Client: The target is a bacterial topology modulation protein, with this sequence: MKKIIVIGCPGSGKSTMVFKMQDILKDYAVLHLDKVYHIDNNTRISSEELLKIIRDFAKNNEKWIIDGNYISSMEERITLADSVILLDIDTNTCIQNAINRSKKARTPDMAEGFDVSIIKDDFLDFIAKFKNETLPKIMDLYQKYKDKKQFVILHNYKEVDEFLNNLKPE

The starting minibinder is: QKKKLYFQSIDVFKEDVQFIIKEIKKEFKNIKIYYEDNPDPDKATIFLFFYDLEDFKKFQLLLV

Structure prediction before any mutation:
Amino acid sequence: MKKIIVIGCPGSGKSTMVFKMQDILKDYAVLHLDKVYHIDNNTRISSEELLKIIRDFAKNNEKWIIDGNYISSMEERITLADSVILLDIDTNTCIQNAINRSKKARTPDMAEGFDVSIIKDDFLDFIAKFKNETLPKIMDLYQKYKDKKQFVILHNYKEVDEFLNNLKPE
Amino acid sequence: QKKKLYFQSIDVFKEDVQFIIKEIKKEFKNIKIYYEDNPDPDKATIFLFFYDLEDFKKFQLLLV
Repeated sequence: MKKIIVIGCPGSGKSTMVFKMQDILKDYAVLHLDKVYHIDNNTRISSEELLKIIRDFAKNNEKWIIDGNYISSMEERITLADSVILLDIDTNTCIQNAINRSKKARTPDMAEGFDVSIIKDDFLDFIAKFKNETLPKIMDLYQKYKDKKQFVILHNYKEVDEFLNNLKPE
Repeated sequence: QKKKLYFQSIDVFKEDVQFIIKEIKKEFKNIKIYYEDNPDPDKATIFLFFYDLEDFKKFQLLLV
């Protein structure tokens, strides 16, 4: 696998997995869609501008990883990729991970899991709805492309660790 | 915009989901509720986001 997209619910550990993949696949270029989609907190690039960034990135790099969901551009990314990695992690774990990442690392009140969360409502809505609203769209693309592309569906962190342990540079 | 949220999930029988959500909405007004299928085919998981700490504490007491 030379041209990889990594997709999954926010809080599933996509970015952590991509960082671990970079440590193994040291010569791969990486594009994090969340870092390029948002110009600032209130300003986003257009879907057409995002697609141009994706196409230019894929053209200019022989080996690459693209991290991000953005279902509107996902089919294009699948056609550019040779491999698709889906982190299909349970919703409760994704919510807990997102909440835990928003807390101060060293506050004692983190142990109680209450009252200090700086997560936007639409971000939590997206996580809570992912399996019912986004995942079916991803699975439709899987059915469309499963005979043309390599798909890897990982359901838990044991499977993620096993995948990473077997991952080798090409 | 930052908000304070309090998260709880519960597993319930699938046939009870809509009744349980209805009862929760009667008691708690400032709440977001979601649900999805559980790995146990007879169950669903309800996800609850409370915007009020006292509502969250009250709900926690109902789980006991």

Consultant: Nothing here is measured in a lab: the structures, and the effects judged from their interfaces, are all computer predictions.

Client: What happens with p.Tyr34Leu and p.Tyr51His in the binder?

Consultant: Tyr34 hydrogen-bonds to the target's Asp125 and lies against Ala128 and Lys129, while Tyr51 hydrogen-bonds to the target's Asp121. Predicted binding is weaker, and the variant has no reliable placement. Both tyrosine hydroxyls are gone, which probably costs hydrogen bonds to those aspartates.

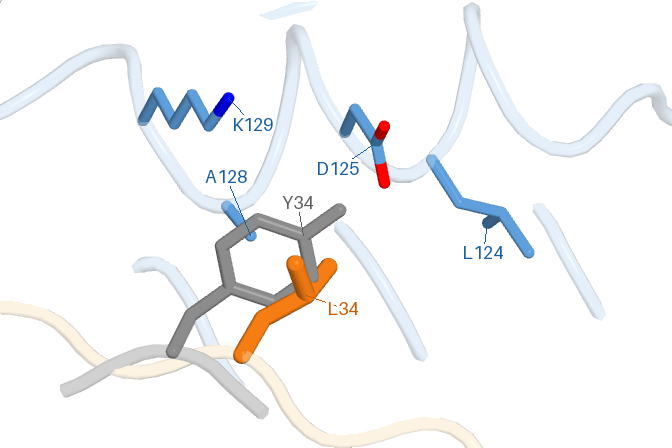
Binder substitution p.Tyr34Leu near the target's Asp125, Ala128 and Lys129, with the old side chain gray, the new one orange and target residues blue. Dashes in these pictures mark polar contacts in a single prediction; the text goes by what most predictions agree on, which may be fewer bonds.

Client: What about p.Gln1Tyr with p.Phe7Arg?

Consultant: Gln1 only grazes the target's Lys120, whereas Phe7, in the first strand, rests on the target's Asn92, Ile95, Gln96 and Ile99. The pair is predicted to impair binding. The modelled arrangement is uncertain, but a charged arginine seems a poor partner for two isoleucines.

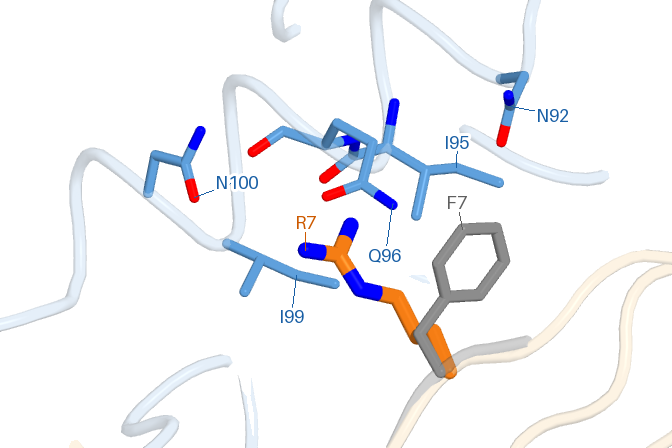
Substitution p.Phe7Arg, overlaid on the earlier design's pose, near the target's Asn92, Ile95, Gln96 and Ile99.

Client: And p.Lys2Arg with p.Leu5Lys?

Consultant: Lys2 touches the target's Ile118, and Leu5 its Leu124. Predicted affinity is lower, with no dependable complex. The first substitution keeps its charge, so I suspect the second, which brings charge to a hydrophobic contact.

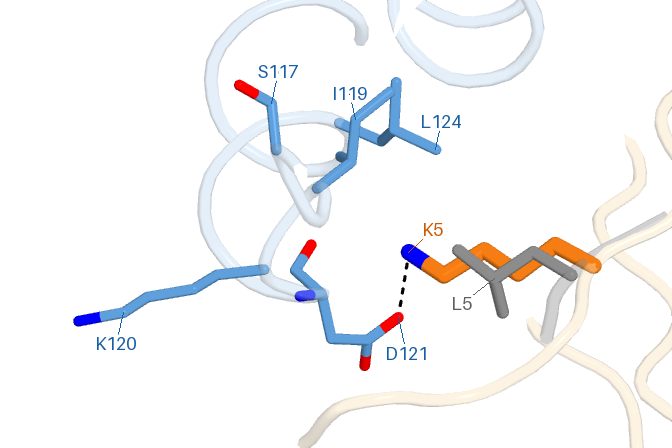
Substitution p.Leu5Lys near the target's Ser117, Ile119 and Leu124.

Client: How do p.Phe47His and p.Tyr51Lys fare?

Consultant: Phe47, in the third strand, covers the target's Thr91, Asn92 and Ile95; Tyr51 has its hydrogen bond to the target's Asp121. This variant is predicted to be damaging, and its position is unresolved. A smaller, more polar histidine may cover Ile95 poorly. The starting sequence remains the working design.

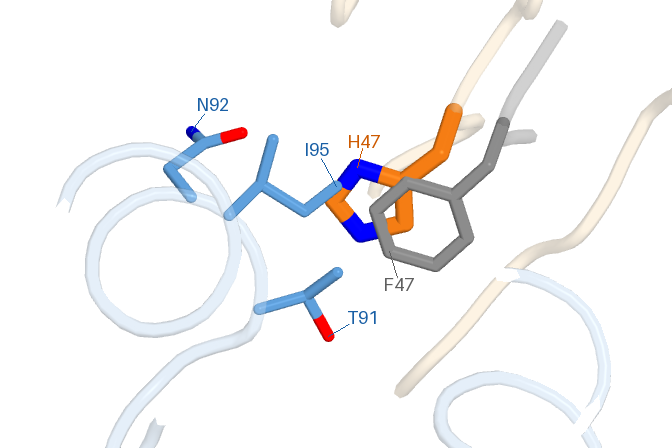
Substitution p.Phe47His beside the target's Thr91, Asn92 and Ile95.

Client: What comes of p.Lys3Arg with p.Leu5Val?

Consultant: Lys3 forms a salt bridge with the target's Asp121, and Leu5 leans on its Leu124. Predicted binding is much stronger, so both substitutions enter the working design.

Arg3 keeps the salt bridge and adds a backbone-to-backbone hydrogen bond with the target's Ile119. Val5 makes another with the target's Ser117 and nestles against Ser117, Ile119 and Leu124. The binder's Lys2 and Lys4 also gain contacts, though Tyr51 loses its hydrogen bond. The binder's first strand apparently now pairs with the target's strand. Valine's preference for strands could help, but the credit belongs to the pair.

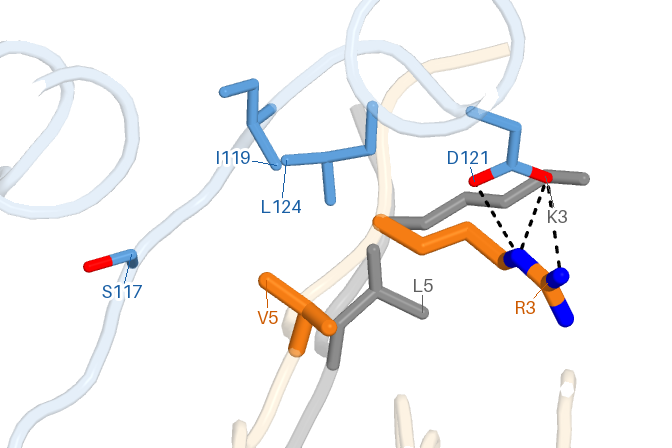
Substitutions p.Leu5Val and p.Lys3Arg with the target's Ser117, Ile119, Asp121 and Leu124.

Client: From there, what do p.Lys4His and p.Phe47Tyr do?

Consultant: Lys4 lies along the target's Val116 and Ile118, and Phe47 on its Thr91, Asn92 and Ile95. Together they lower predicted affinity. His4 retains only Ile118, perhaps for lack of reach. Tyr47 keeps the same neighbours, but a salt bridge between the binder's Glu36 and the target's Lys131 disappears.

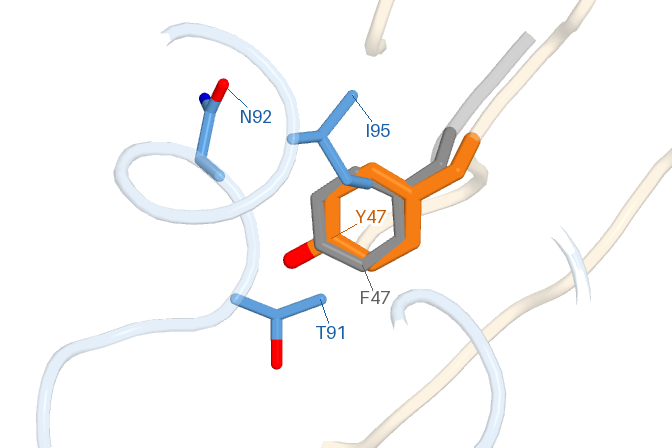
Substitution p.Phe47Tyr against the target's Thr91, Asn92 and Ile95.

Client: Suppose the substitutions are p.Gln1Asn and p.Phe7Leu?

Consultant: Gln1 now shares a backbone hydrogen bond with the target's Asp121, and Phe7 contacts its Asn92, Ile95 and Ile99. Predicted binding is far weaker, without a trustworthy pose. Asparagine could make the same backbone bond, so the likelier problem is that leucine, though hydrophobic, lacks the broad aromatic face.

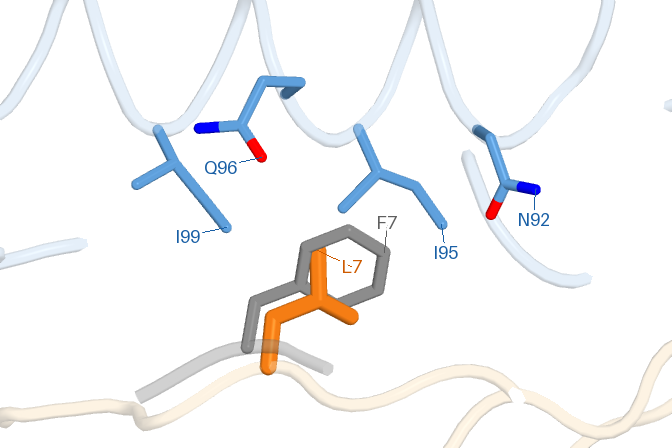
Substitution p.Phe7Leu near the target's Asn92, Ile95 and Ile99.

Client: What is the prediction for p.Arg3Tyr with p.Phe49Met?

Consultant: Arg3 bonds to the target's Ile119 backbone and Asp121 side chain, while Phe49 sits on the target's Ile95, Leu124 and Ala128. The variant is predicted to impair binding. Tyr3 merely brushes its partners, and Met49 misses Ala128. The binder's Lys32 gains contact with Asp121, but Lys2 and Lys4 lose contacts, suggesting that the strand pairing loosens.

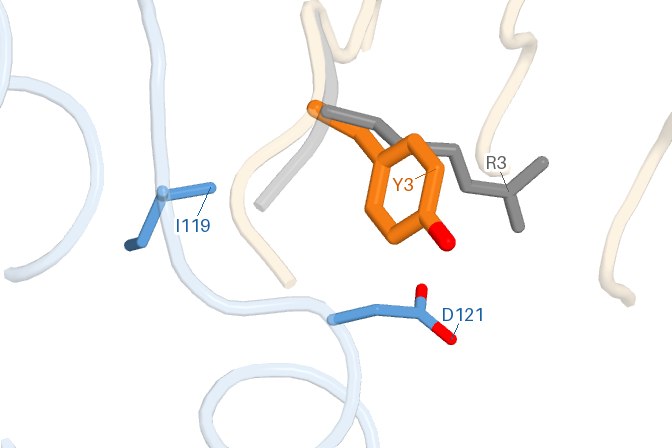
Substitution p.Arg3Tyr beside the target's Ile119 and Asp121.

Client: And p.Glu36Thr with p.Leu53Ile?

Consultant: Glu36, in the second strand, hydrogen-bonds to the target's Thr91 and forms a salt bridge with its Lys131. Leu53, on a helix, touches the target's Phe114. Predicted affinity falls sharply, and no clear binding mode emerges. Threonine is short and neutral, so it presumably cannot link both partners; isoleucine may also suit the helix less well.

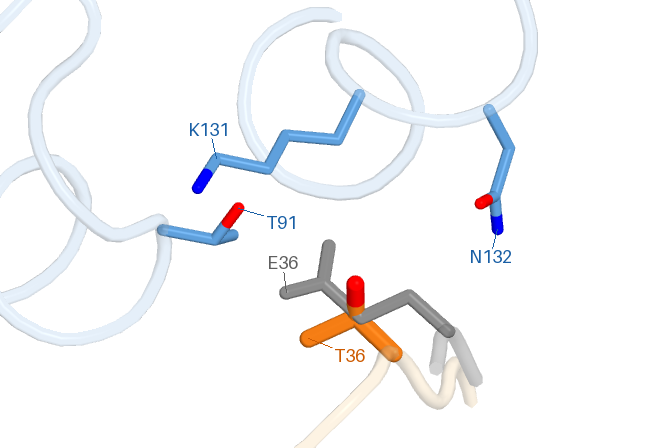
Substitution p.Glu36Thr near the target's Thr91 and Lys131.

Client: What about exchanging the aromatics, p.Tyr6Phe and p.Phe7Tyr?

Consultant: Tyr6 hardly reaches the target's Val116, and Phe7 rests on its Asn92, Ile95 and Ile99. The exchange is predicted to be advantageous and joins the working design.

Phe6 now presses against Val116. Tyr7 keeps both isoleucines and hydrogen-bonds to Asn92, although the binder's Asp37 loses a backbone hydrogen bond to the target's Lys131. Each ring plausibly suits its surroundings better, with the hydroxyl moved to where a polar partner is available.

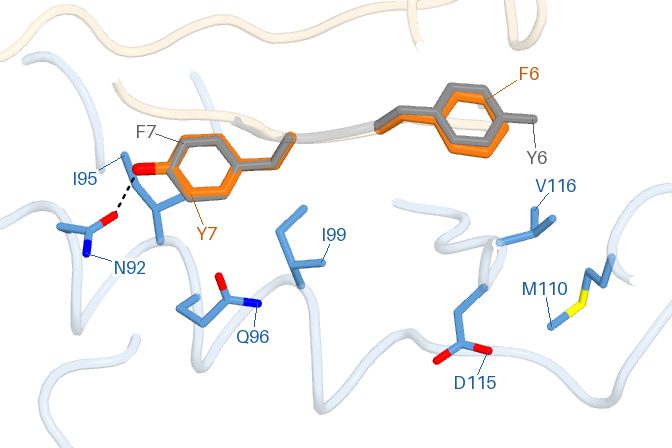
Substitutions p.Phe7Tyr and p.Tyr6Phe with the target's Asn92, Ile95, Ile99 and Val116.

Client: How does p.Tyr34Ala with p.Glu36Asp compare?

Consultant: Tyr34 spans the target's Asp125, Ala128 and Lys129, and Glu36 contacts its Thr91 and Lys131. Predicted binding is much weaker, leaving the placement in doubt. Alanine removes both ring and hydroxyl, while aspartate keeps the charge but may fall short. Either could be responsible.

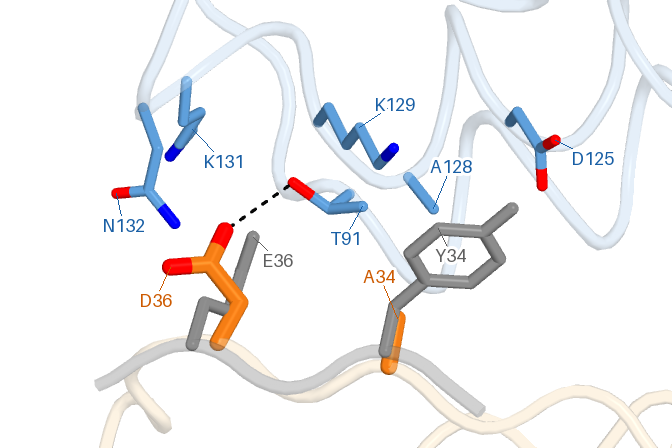
Substitutions p.Glu36Asp and p.Tyr34Ala near the target's Thr91, Asp125, Ala128, Lys129 and Lys131.

Client: What follows from p.Val5Arg and p.Leu53Met?

Consultant: Val5 fits among the target's Ser117, Ile119 and Leu124, and Leu53 meets its Phe114. This pair is predicted to be severely damaging, with no convincing complex. As with lysine earlier, a long, charged side chain at position 5 probably conflicts with the hydrophobic surface, though methionine may contribute.

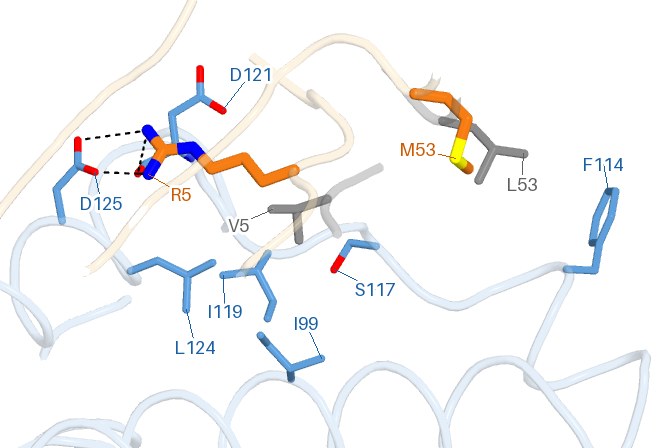
Substitutions p.Val5Arg and p.Leu53Met near the target's Phe114, Ser117, Ile119 and Leu124.

Client: And p.Ser9Pro with p.Phe13Lys?

Consultant: Ser9 hydrogen-bonds to the target's Asn92, while Phe13 has no consistent contact with the target. Predicted affinity is higher, and the working design takes both. Pro9 only skims Asn92 and Lys13 makes no lasting contact, so the contacts do not explain the gain. An effect on the binder's own shape is possible.

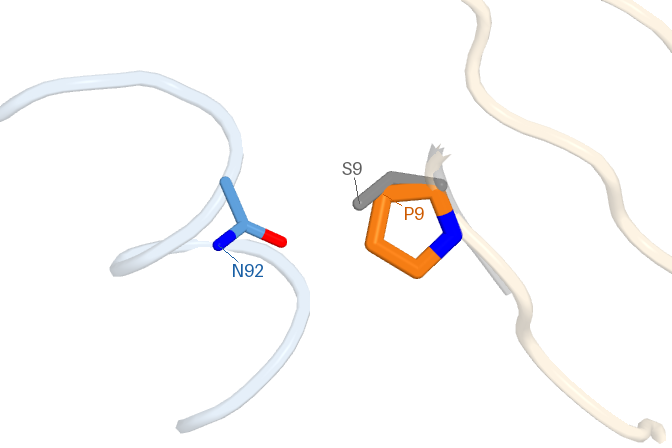
Substitution p.Ser9Pro beside the target's Asn92.

Client: What do p.Phe6Ile and p.Phe47Tyr give?

Consultant: Phe6 lies on the target's Val116, and Phe47 on its Thr91, Asn92 and Ile95. The combination is predicted to impair binding greatly. Ile6 scarcely meets Val116, while Tyr47 again keeps its neighbours. The binder's Val5 loses the target's Ile119, and the binder's Lys57 loses a salt bridge to the target's Glu112. The ring at position 6 may help seat this side of the binder, but Tyr47 could share the blame.

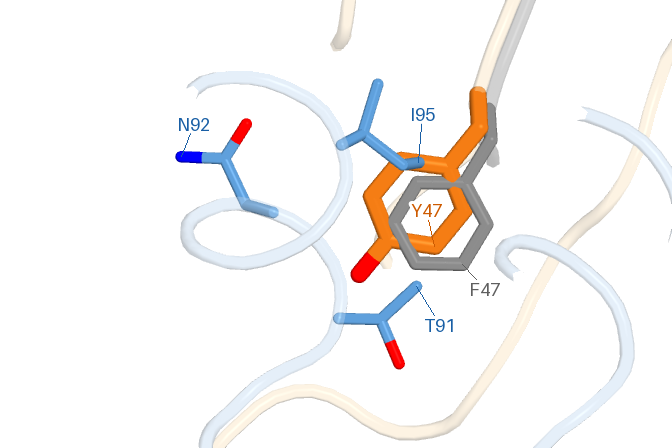
Substitution p.Phe47Tyr next to the target's Thr91, Asn92 and Ile95.

Client: How about p.Lys2Asp with p.Lys57Ala?

Consultant: Lys2 runs along the target's Ile118, Ile119 and Lys120. Lys57 pairs with the target's Glu112 and touches its Phe114. Predicted binding is weaker. Asp2 keeps only Ile118, Ala57 has no stable contact, and the binder's Tyr51 leaves the target's Asp121. These lysines seem useful for their long hydrocarbon stems and, at 57, for charge.

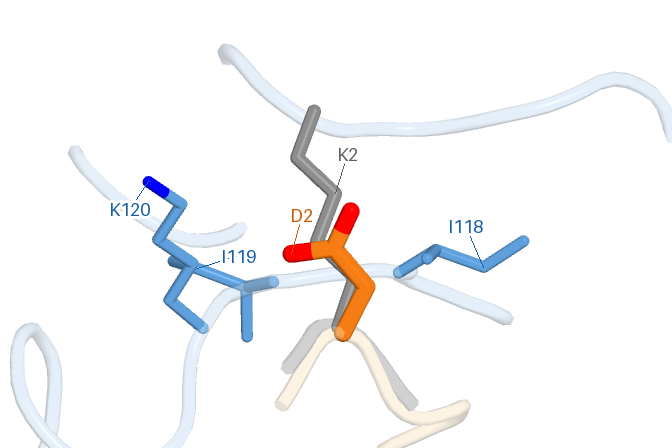
Substitution p.Lys2Asp beside the target's Ile118, Ile119 and Lys120.

Client: What happens with p.Phe47Tyr and p.Phe49Leu?

Consultant: Both phenylalanines touch the target's Ile95, with Phe47 extending to Thr91 and Asn92, and Phe49 to Leu124 and Ala128. Predicted affinity is far lower, and the pose is unreliable. Leucine may underfill the patch. Every variant with Tyr47 is predicted to bind more weakly, but it never appears alone.

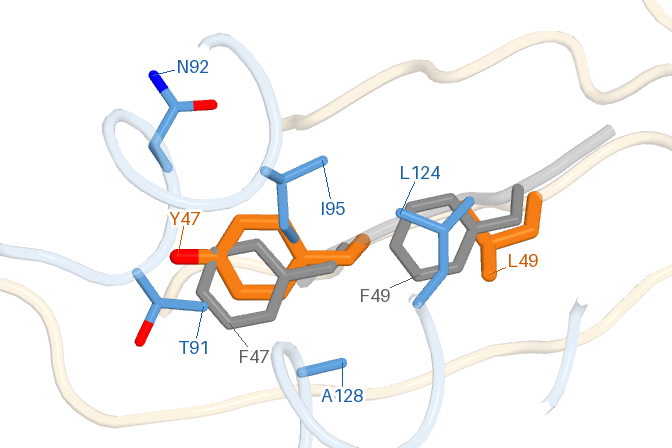
Substitutions p.Phe47Tyr and p.Phe49Leu near the target's Thr91, Asn92, Ile95, Leu124 and Ala128.

Client: And p.Phe49Tyr with p.Lys57Arg?

Consultant: Phe49 occupies the target's Ile95, Leu124 and Ala128 patch, and Lys57 contacts its Glu112 and Phe114. Both substitutions are conservative, yet they are predicted to be highly damaging, with no settled pose. Arginine preserves the charge, so I suspect the hydroxyl placed in a nonpolar site. With the methionine and leucine variants, this suggests a close match to phenylalanine.

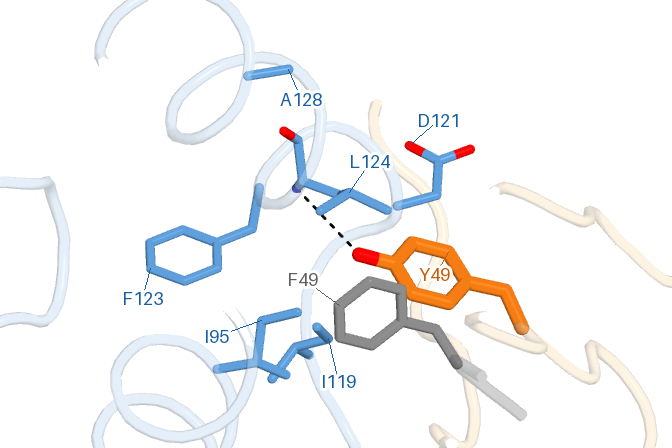
Substitution p.Phe49Tyr near the target's Ile95, Leu124 and Ala128.

Client: What about p.Pro9Asn with p.Glu36Pro?

Consultant: Pro9 lightly touches the target's Asn92, and Glu36 links its Thr91 and Lys131. Predicted binding weakens greatly, and the binder cannot be placed with confidence. Proline at 36 removes the carboxylate and a backbone hydrogen-bond donor, possibly distorting the second strand. Losing Pro9 may matter too.

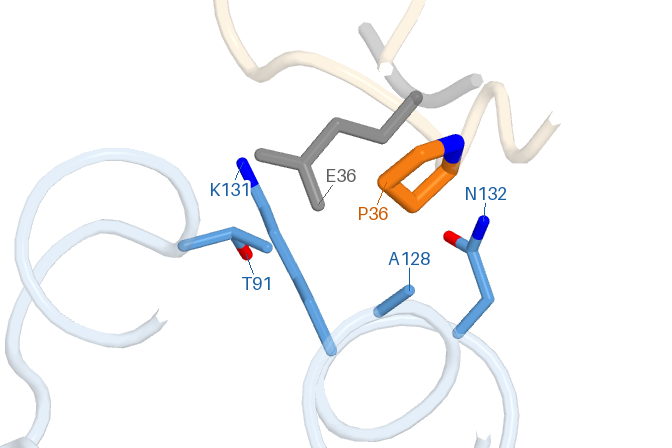
Substitution p.Glu36Pro, overlaid on the earlier design's pose, near the target's Thr91 and Lys131.

Client: Which design is best overall?

Consultant: It is the working design carrying p.Lys3Arg, p.Leu5Val, p.Tyr6Phe, p.Phe7Tyr, p.Ser9Pro and p.Phe13Lys. Its interface is modelled with confidence, and its predicted binding is much stronger than at the start. Its sequence is: QKRKVFYQPIDVKKEDVQFIIKEIKKEFKNIKIYYEDNPDPDKATIFLFFYDLEDFKKFQLLLV

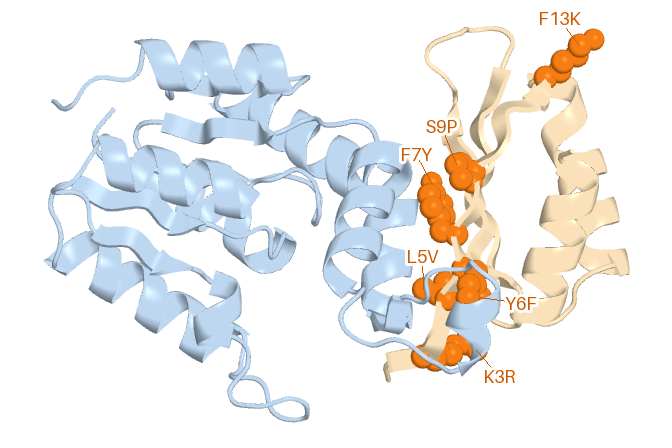
The whole final complex, with the target pale blue, the binder pale orange and side chains that differ from the start as orange spheres.

Client: So what does this target want from a binder?

Consultant: Substitutions come in pairs, so single-position preferences are inferences. The predictions favor a first strand paired with the target's Ser117 and Ile119. In the binder, that means long side chains at 2 and 4, arginine at 3 for the target's Asp121, compact hydrophobic valine at 5, and phenylalanine at 6 for the target's Val116.

They also favor aromatics around the target's Ile95: the binder's Tyr7, which also bonds to Asn92, and Phe47 and Phe49. The binder's Tyr34, Glu36 and Lys57 supply polar links to the target's Asp125, Lys131 and Glu112 respectively, while Leu53 and Phe56 cover the target's Phe114. Pro9 and Lys13 are favored together, for unclear reasons.

The predictions argue against charge at binder positions 5 and 7, losing the rings at 6, 7, 34 or 49, adding hydroxyls at 47 or 49, and shortening the side chain at 36.